The starting design was a 70-residue minibinder that laid its second and third helices against a response regulator from Lacisediminimonas, covering one target helix and a neighbouring loop.

Target sequence: MNKNSKALSVLIVDDNEDSACIIKAMLEALAPVRARIAHEPMAALDVAATDPPDLCLLDIGLPGMDGYDLAACLRKSLPDTVFVALSGMHRDENRELATGVRFSRFLEKPARMEALKALLDEVEASR

Starting binder sequence: SPFDRERLAQRAIRKLEREGIEVDPELIELVRQFAPYFLQGDDNIEDMSEDEVVELIVEYAIAIRASRQQ

Predicted starting complex, target first:
Amino acid sequence: MNKNSKALSVLIVDDNEDSACIIKAMLEALAPVRARIAHEPMAALDVAATDPPDLCLLDIGLPGMDGYDLAACLRKSLPDTVFVALSGMHRDENRELATGVRFSRFLEKPARMEALKALLDEVEASR
Amino acid sequence: SPFDRERLAQRAIRKLEREGIEVDPELIELVRQFAPYFLQGDDNIEDMSEDEVVELIVEYAIAIRASRQQ
């Protein structure tokens, strides 16, 4: 399959529907992407199993499940996906070490278009 | 707060009008979506003046509308 013939696939995991929709709109304005939104952990796991993305933007402050634990679960199905955390919280390196999850970047909320563009360029170049 | 969101949105719309940009319903909706988006707090918003936030709202809303007209 020719990877360059496909739009970049993105999974946005964020329980705030308005925030997720505006992030999706920003991504679509910046590049040809196919973005999906999951508002809670089980939906994110379902997308990972059925439609693996190139990039996962994960709000680590999700209610109901530790975001580092969710990322560890997702990584099992997604060995090649770029993981990026969206957070109003500081990066917790001890939690990354404990779970074995490494995020390529931590983006502070609210995500800025410049940061999203740089990220999309990086992911596009790596596939 | 609801008051802060409305004030930011109104300021952004006034700025668009002063710049001679046509303010259609799509642009209004984008402005209204971005106002609360930038108020979800982190250190970046606390370091920015309200004027700077208004400029970001205008910039991002214009960019998205422009991309959709392609």
């Amino acid at each position: 399959m020719n990877k360059n013939s496909k739009a970049l696939s993105v999974l946005i995991v964020d329980d705030n529907e308005d925030s997720a929709c505006i992030i999706k709109a920003m991504l679509e304005a910046l590049a040809p992407v196919r973005a999906r939104i999951a508002h809670e952990p089980m939906a994110a796991l379902d997308v990972a199993a059925t439609d693996p993305p190139d990039l996962c933007l994960l709000d680590i402050g999700l209610p109901g499940m530790d975001g580092y634990d969710l990322a560890a679960c997702l990584r099992k199905s997604l060995p090649d996906t770029v993981f990026v955390a969206l957070s109003g919280m500081h990066r917790d390196e001890n939690r990354e070490l404990a779970t074995g999850v490494r995020f390529s970047r931590f983006l502070e909320k609210p995500a800025r278009m410049e940061a999203l563009k740089a990220l999309l360029d990086e992911v596009e170049a790596s596939r | 707060s609801p008051f802060d969101r409305e004030r930011l949105a109104q300021r952004a719309i006034r700025k668009l009008e002063r710049e001679g940009i046509e303010v259609d319903p799509e642009l209004i909706e984008l402005v209204r979506q971005f106002a609360p988006y930038f108020l979800q707090g982190d250190d970046n918003i606390e370091d920015m003046s309200e004027d700077e936030v208004v400029e970001l709202i205008v910039e991002y809303a214009i960019a998205i509308r422009a991309s959709r007209q392609q």

On binder helix 2, Q33 and F34 lay against target I22, and Y37 reached between the target helix and the loop bearing P110. Binder F38 and I45 rested on that proline. On helix 3, Y60, A63 and I64 gathered around target M113, while S67 met target A29. All structures and outcomes here were computed predictions, not measurements.

The Y37V variant was set against the starting design, the initial reference, and its predicted binding was far inferior. The tyrosine had touched target S19, I22, I23, M26 and P110 and hydrogen-bonded to the backbone of A111. With valine, the binder could not be placed reliably. A short, branched side chain probably cannot span this groove, and it has no hydroxyl to offer the backbone.

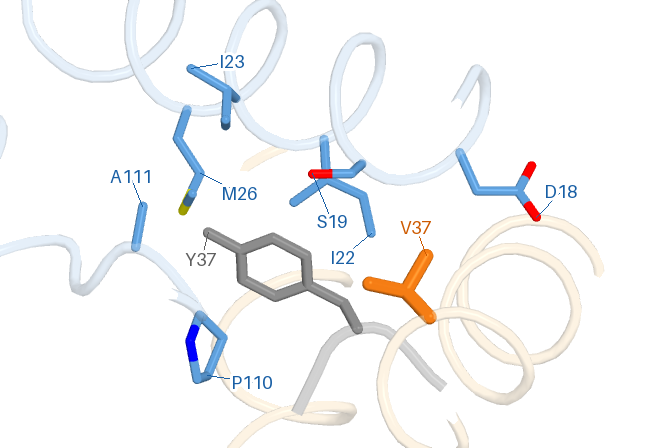
Y37V, with the old side chain in gray, the new one in orange, and target D18, S19, I22, I23, M26, P110 and A111 in blue. The close-ups each come from a single predicted structure, whose polar contacts are dashed; some don't hold up in repeat predictions, and the text doesn't count them.

The variant combining Q40A and Y60D was expected to bind about as tightly as the reference. Alanine on helix 2 gave up a hydrogen bond to target S19. Aspartate on helix 3 still touched target M113, but lost the tyrosine's contacts with M26 and R112 and its hydrogen bonds to E114 and the M113 backbone. These losses did not explain the level result, and neither substitution was kept.

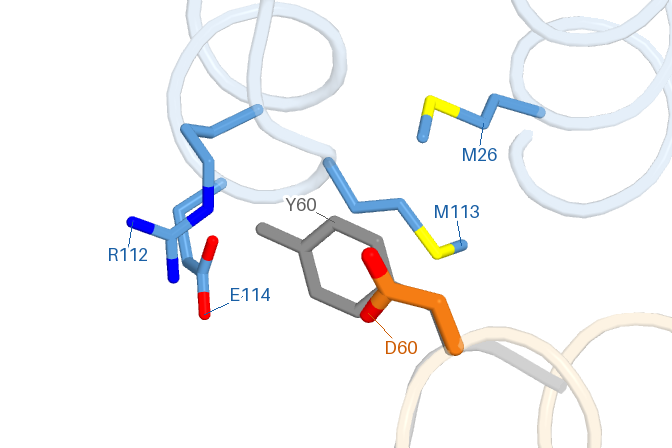
Y60D beside target M26, R112, M113 and E114.

For predicted binding, L56M was neutral. Leucine on helix 3 had only grazed target R112, and the longer, more flexible methionine settled against it. Closer contact with a mobile, charged side chain apparently added little, and the reference stood.

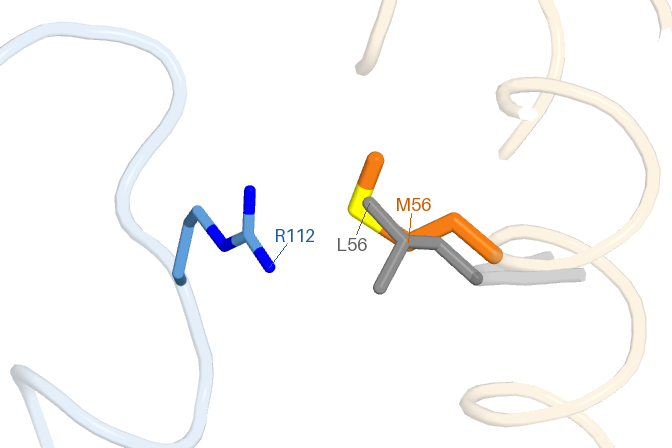
L56M beside target R112.

I64V in binder helix 3 left modelled binding about as it was. Isoleucine had rested against target A25, M26 and M113, whereas valine, one carbon smaller, only brushed A25, A29 and M113. This design seemed to tolerate the looser fit, but valine was not adopted.

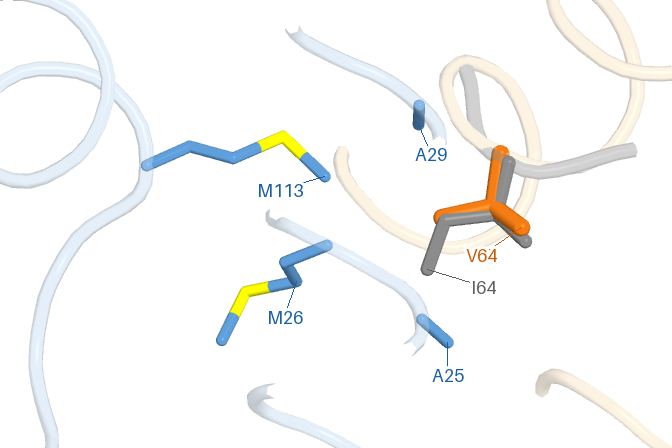
I64V with target A25, M26, A29 and M113.

With D42E, the complex was predicted to form far less readily. This binder loop residue had made no lasting contact with the target, yet the variant had no dependable placement, so direct contacts offered no explanation. Glutamate keeps the charge, which suggests that aspartate's shorter shape mattered, perhaps in supporting the turn after helix 2.

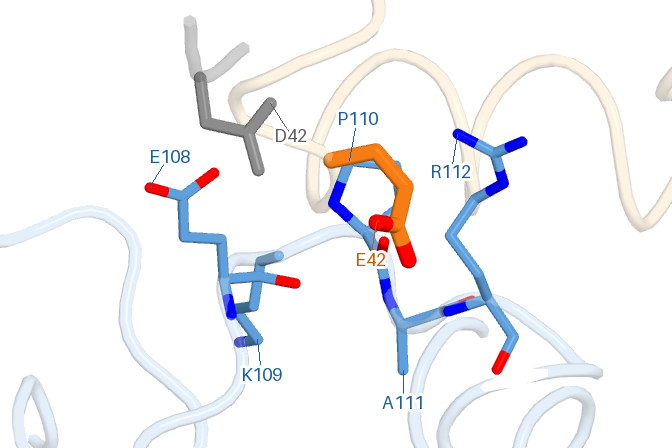
D42E, with the variant laid onto the earlier design's pose, near target E108, K109, P110, A111 and R112.

The predicted interaction between the target and the F34I variant benefited, and this variant became the reference. Phenylalanine had lain against target I22 and M26, while isoleucine only skimmed I22. Binder I45 also lost target P110, and binder I64 lost target M26 and M113. The thinner contacts did not account for the gain, although removing a rigid ring may have let helix 2 sit more comfortably.

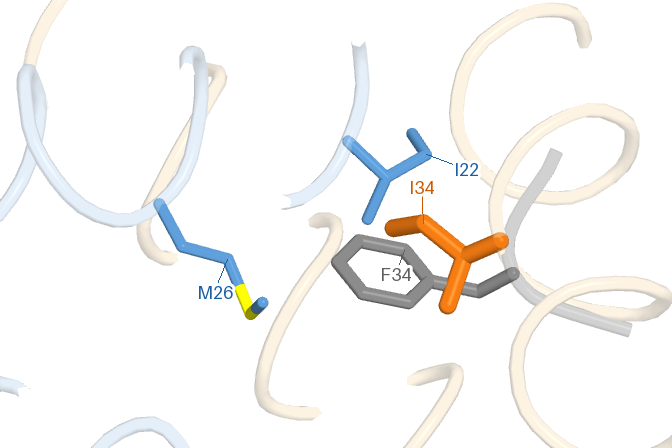
F34I beside target I22 and M26.

A variant carrying Y60D and I64V was compared with this new reference, and its computed binding was inferior. Aspartate formed a salt bridge with target R112 but lost the hydrogen bond to the M113 backbone, and residue 64 moved from target A25 to M113. The binder shifted: I34 gained target M26, F38 gained target R112, and Y37 exchanged target M26 for A111. The new charge pair apparently did not make up for the rearrangement.

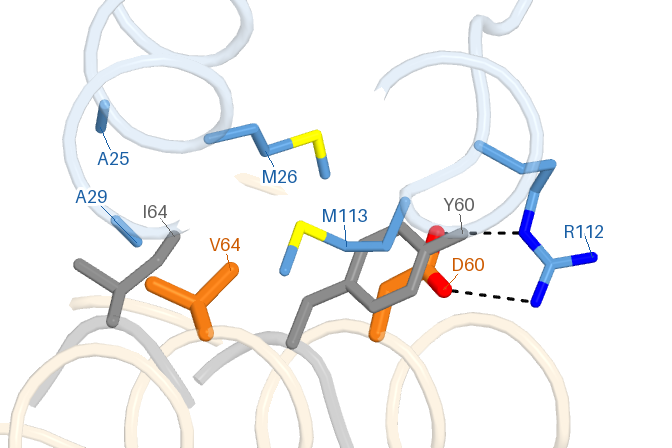
Y60D and I64V with target A25, M26, A29, R112 and M113.

Pairing Y60D with S67A gave a variant expected to bind far more weakly than the reference. Aspartate again formed a salt bridge with target R112 and lacked the bond to the M113 backbone. Alanine touched target A29 just as serine had. The visible loss was therefore at binder position 60, but the two substitutions were not separated, and the contacts did not explain the size of the drop.

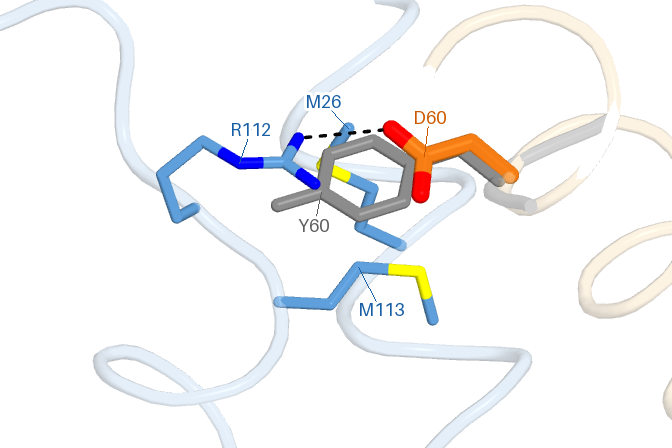
Y60D beside target M26, R112 and M113.

I64V alone, now on the F34I background, was strongly detrimental to predicted binding. Both side chains touched target A25, so no lost partner explained it. The same substitution had been neutral in the starting design; possibly F34 had supplied enough nearby bulk to make one carbon dispensable. Valine also fared worse alone than alongside Y60D, a sign that these effects did not simply add.

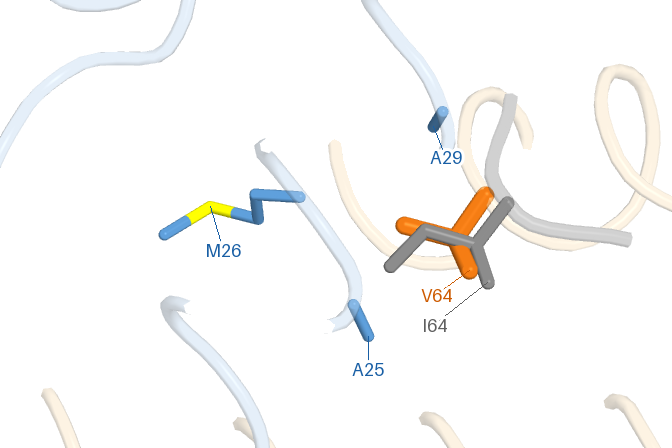
I64V with target A25, M26 and A29.

L56M and Y60D together in helix 3 weakened modelled binding. Methionine kept leucine's contact with target R112. Aspartate stayed against target M26 and M113, but lost R112 and the backbone hydrogen bond. Every Y60D variant of this reference had lacked that bond and fared worse, which pointed to a role for the tyrosine, although each carried a second substitution.

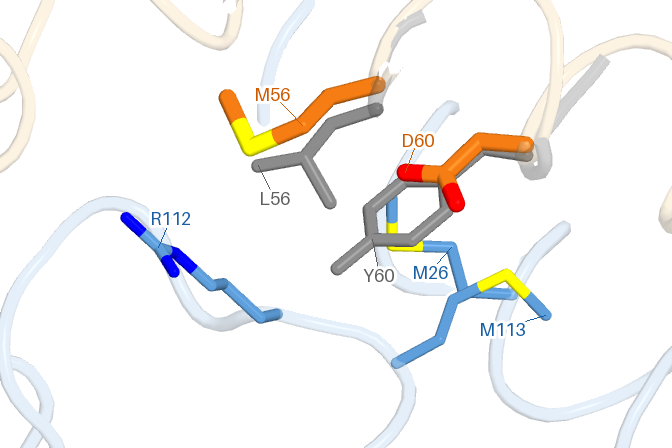
Y60D and L56M with target M26, R112 and M113.

When the binder took on F38M, its complex was predicted to form more readily. Both side chains at this helix 2 position lay against target P110, so the gain came without a new partner. Methionine is still hydrophobic, and its flexible chain may have fitted the proline ring better than phenylalanine did. The reference now carried F34I and F38M.

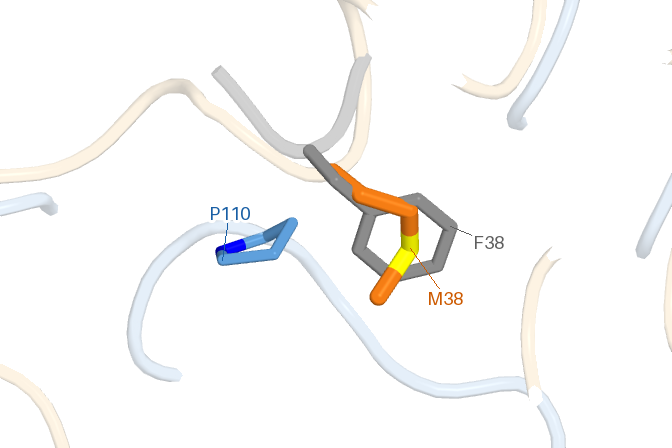
F38M beside target P110.

With L56M added to that reference, the computed interaction was essentially unaffected. Leucine and methionine both lay along target R112. As in the starting design, either nonpolar side chain seemed adequate beside the arginine, and leucine was retained.

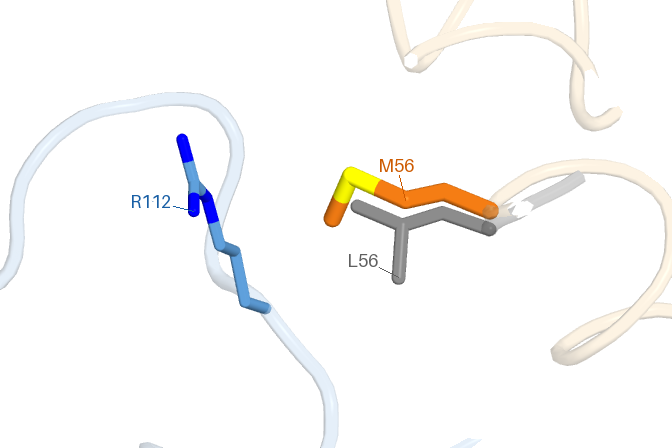
L56M next to target R112.

The R68I variant was weighed against the reference, and its predicted binding was far poorer. Arginine near the end of helix 3 had only grazed target A25, and isoleucine made no persistent contact. Even so, the binder shifted: Q33 left target I22, and Y37 lost target I23 and M26 while gaining D18. Binder D43 met target P110, and binder D42 came close to the like charge of target D59. A displaced Y37 and charge repulsion could explain the drop, though it was unclear how this distant substitution produced them.

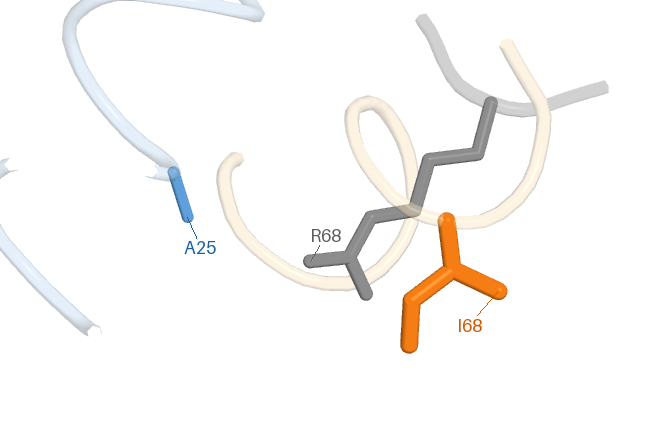
R68I near target A25.

The variant with Q33G and the reversion I34F was expected to bind much more weakly than the reference. Glycine lost contact with target I22, which residue 34 kept. The binder moved, taking Y37 off target M26 and costing Y60 both its packing and its hydrogen bond with target M113. Glycine removes a side chain and tends to destabilize helices, while the reversion undid an earlier gain, so both may have contributed.

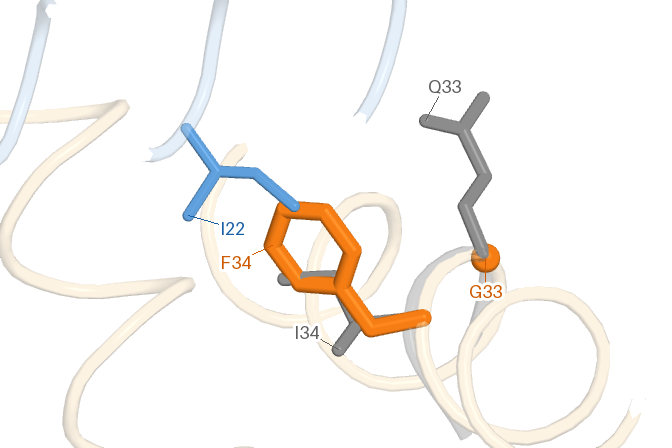
I34F and Q33G near target I22, with the old binder laid onto the new pose.

For modelled binding, S67Y was neutral. Tyrosine kept serine's contact with target A29 and also reached E28. This end of helix 3 lay at the rim of the interface, where there was apparently room for a large ring but little to gain from it. Serine stayed.

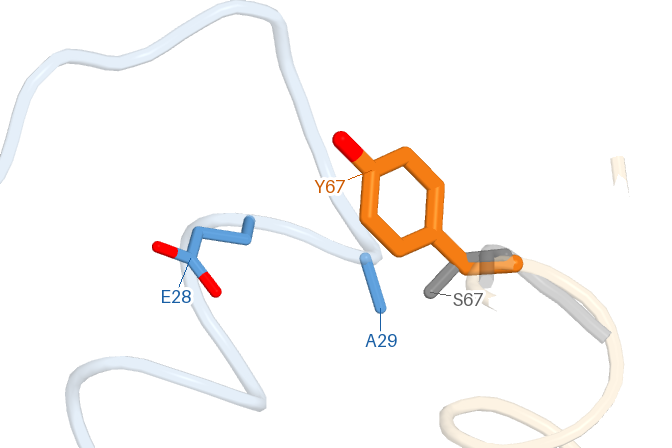
S67Y beside target E28 and A29.

M38H in binder helix 2 greatly weakened predicted binding. Methionine had covered target P110, whereas histidine held no stable contact and the binder adopted a different pose. Proline presents a nonpolar surface and has no backbone NH to donate, so a polar imidazole was probably a poor partner where phenylalanine and methionine had both served.

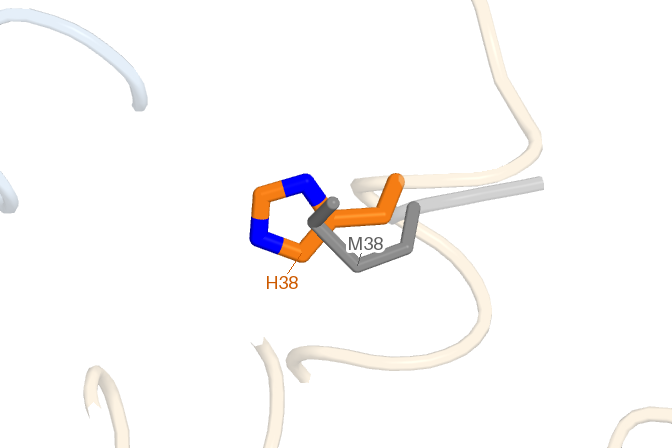
M38H, with the old binder laid onto the new pose and no target residue close enough to be drawn.

With P36R and G41H, the complex was predicted to form more readily, and both were carried forward. Proline on helix 2 had made no sustained contact, while arginine lay against target D18 and formed a salt bridge with it. Glycine in the binder loop had brushed target G88 and K109, while histidine rested against K109. Binder Q33 also gained packing and a hydrogen bond with target D18, and binder N44 gained contact with target E108. Charge pairing, added loop contact and removal of a helical proline were all plausible contributors, but neither substitution was tested alone.

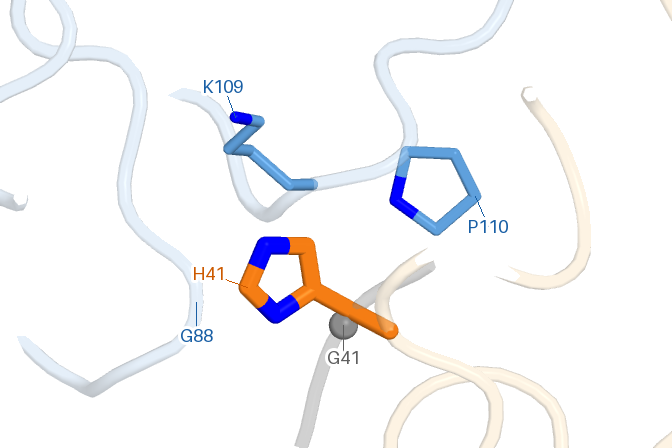
G41H with target G88, K109 and P110.

That variant, carrying F34I, P36R, F38M and G41H, was the best design overall. Its predicted binding was far better than that of the starting design, and its interface was modelled with confidence.

Final binder sequence: SPFDRERLAQRAIRKLEREGIEVDPELIELVRQIARYMLQHDDNIEDMSEDEVVELIVEYAIAIRASRQQ

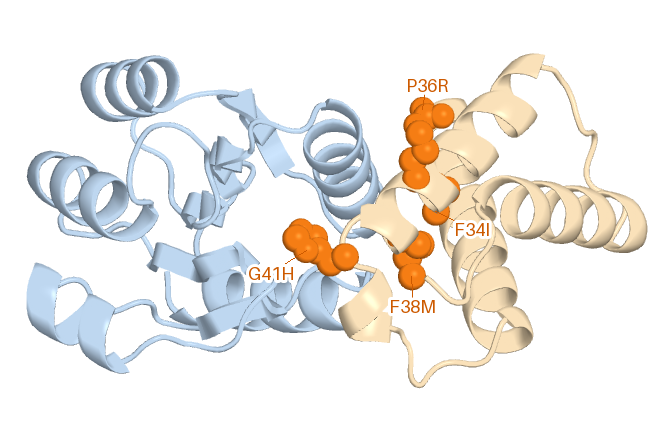
The whole final complex, with the target in pale blue, the binder in pale orange, and the side chains that differ from the start as orange spheres.

The predictions favored a binder that filled the nonpolar surface formed by target I22, I23, M26, P110 and M113 while hydrogen-bonding to the adjacent backbone. Tyrosine did both at binder position 37, bonding to target A111, and at position 60, bonding to target M113, although the evidence for Y60 came only from paired substitutions. Around these, fit seemed to matter more than bulk. Isoleucine was preferred to phenylalanine at binder position 34, against target I22, and methionine was preferred at 38, against target P110. Once I34 was present, binder position 64 favored isoleucine over valine beside target A25.

At the polar edge, the predictions favored binder R36 and H41 as a pair, facing target D18 and K109, with binder Q33 also bonding to that aspartate. Binder positions 56 and 67 accepted methionine and tyrosine, respectively, without benefit. The changes to avoid were valine at 37, histidine at 38, glycine at 33 combined with phenylalanine at 34, and, in designs carrying I34, valine at 64 or combinations containing aspartate at 60. The predictions also favored keeping binder D42 and R68, which hardly touched the target but proved very costly to replace with glutamate and isoleucine, respectively.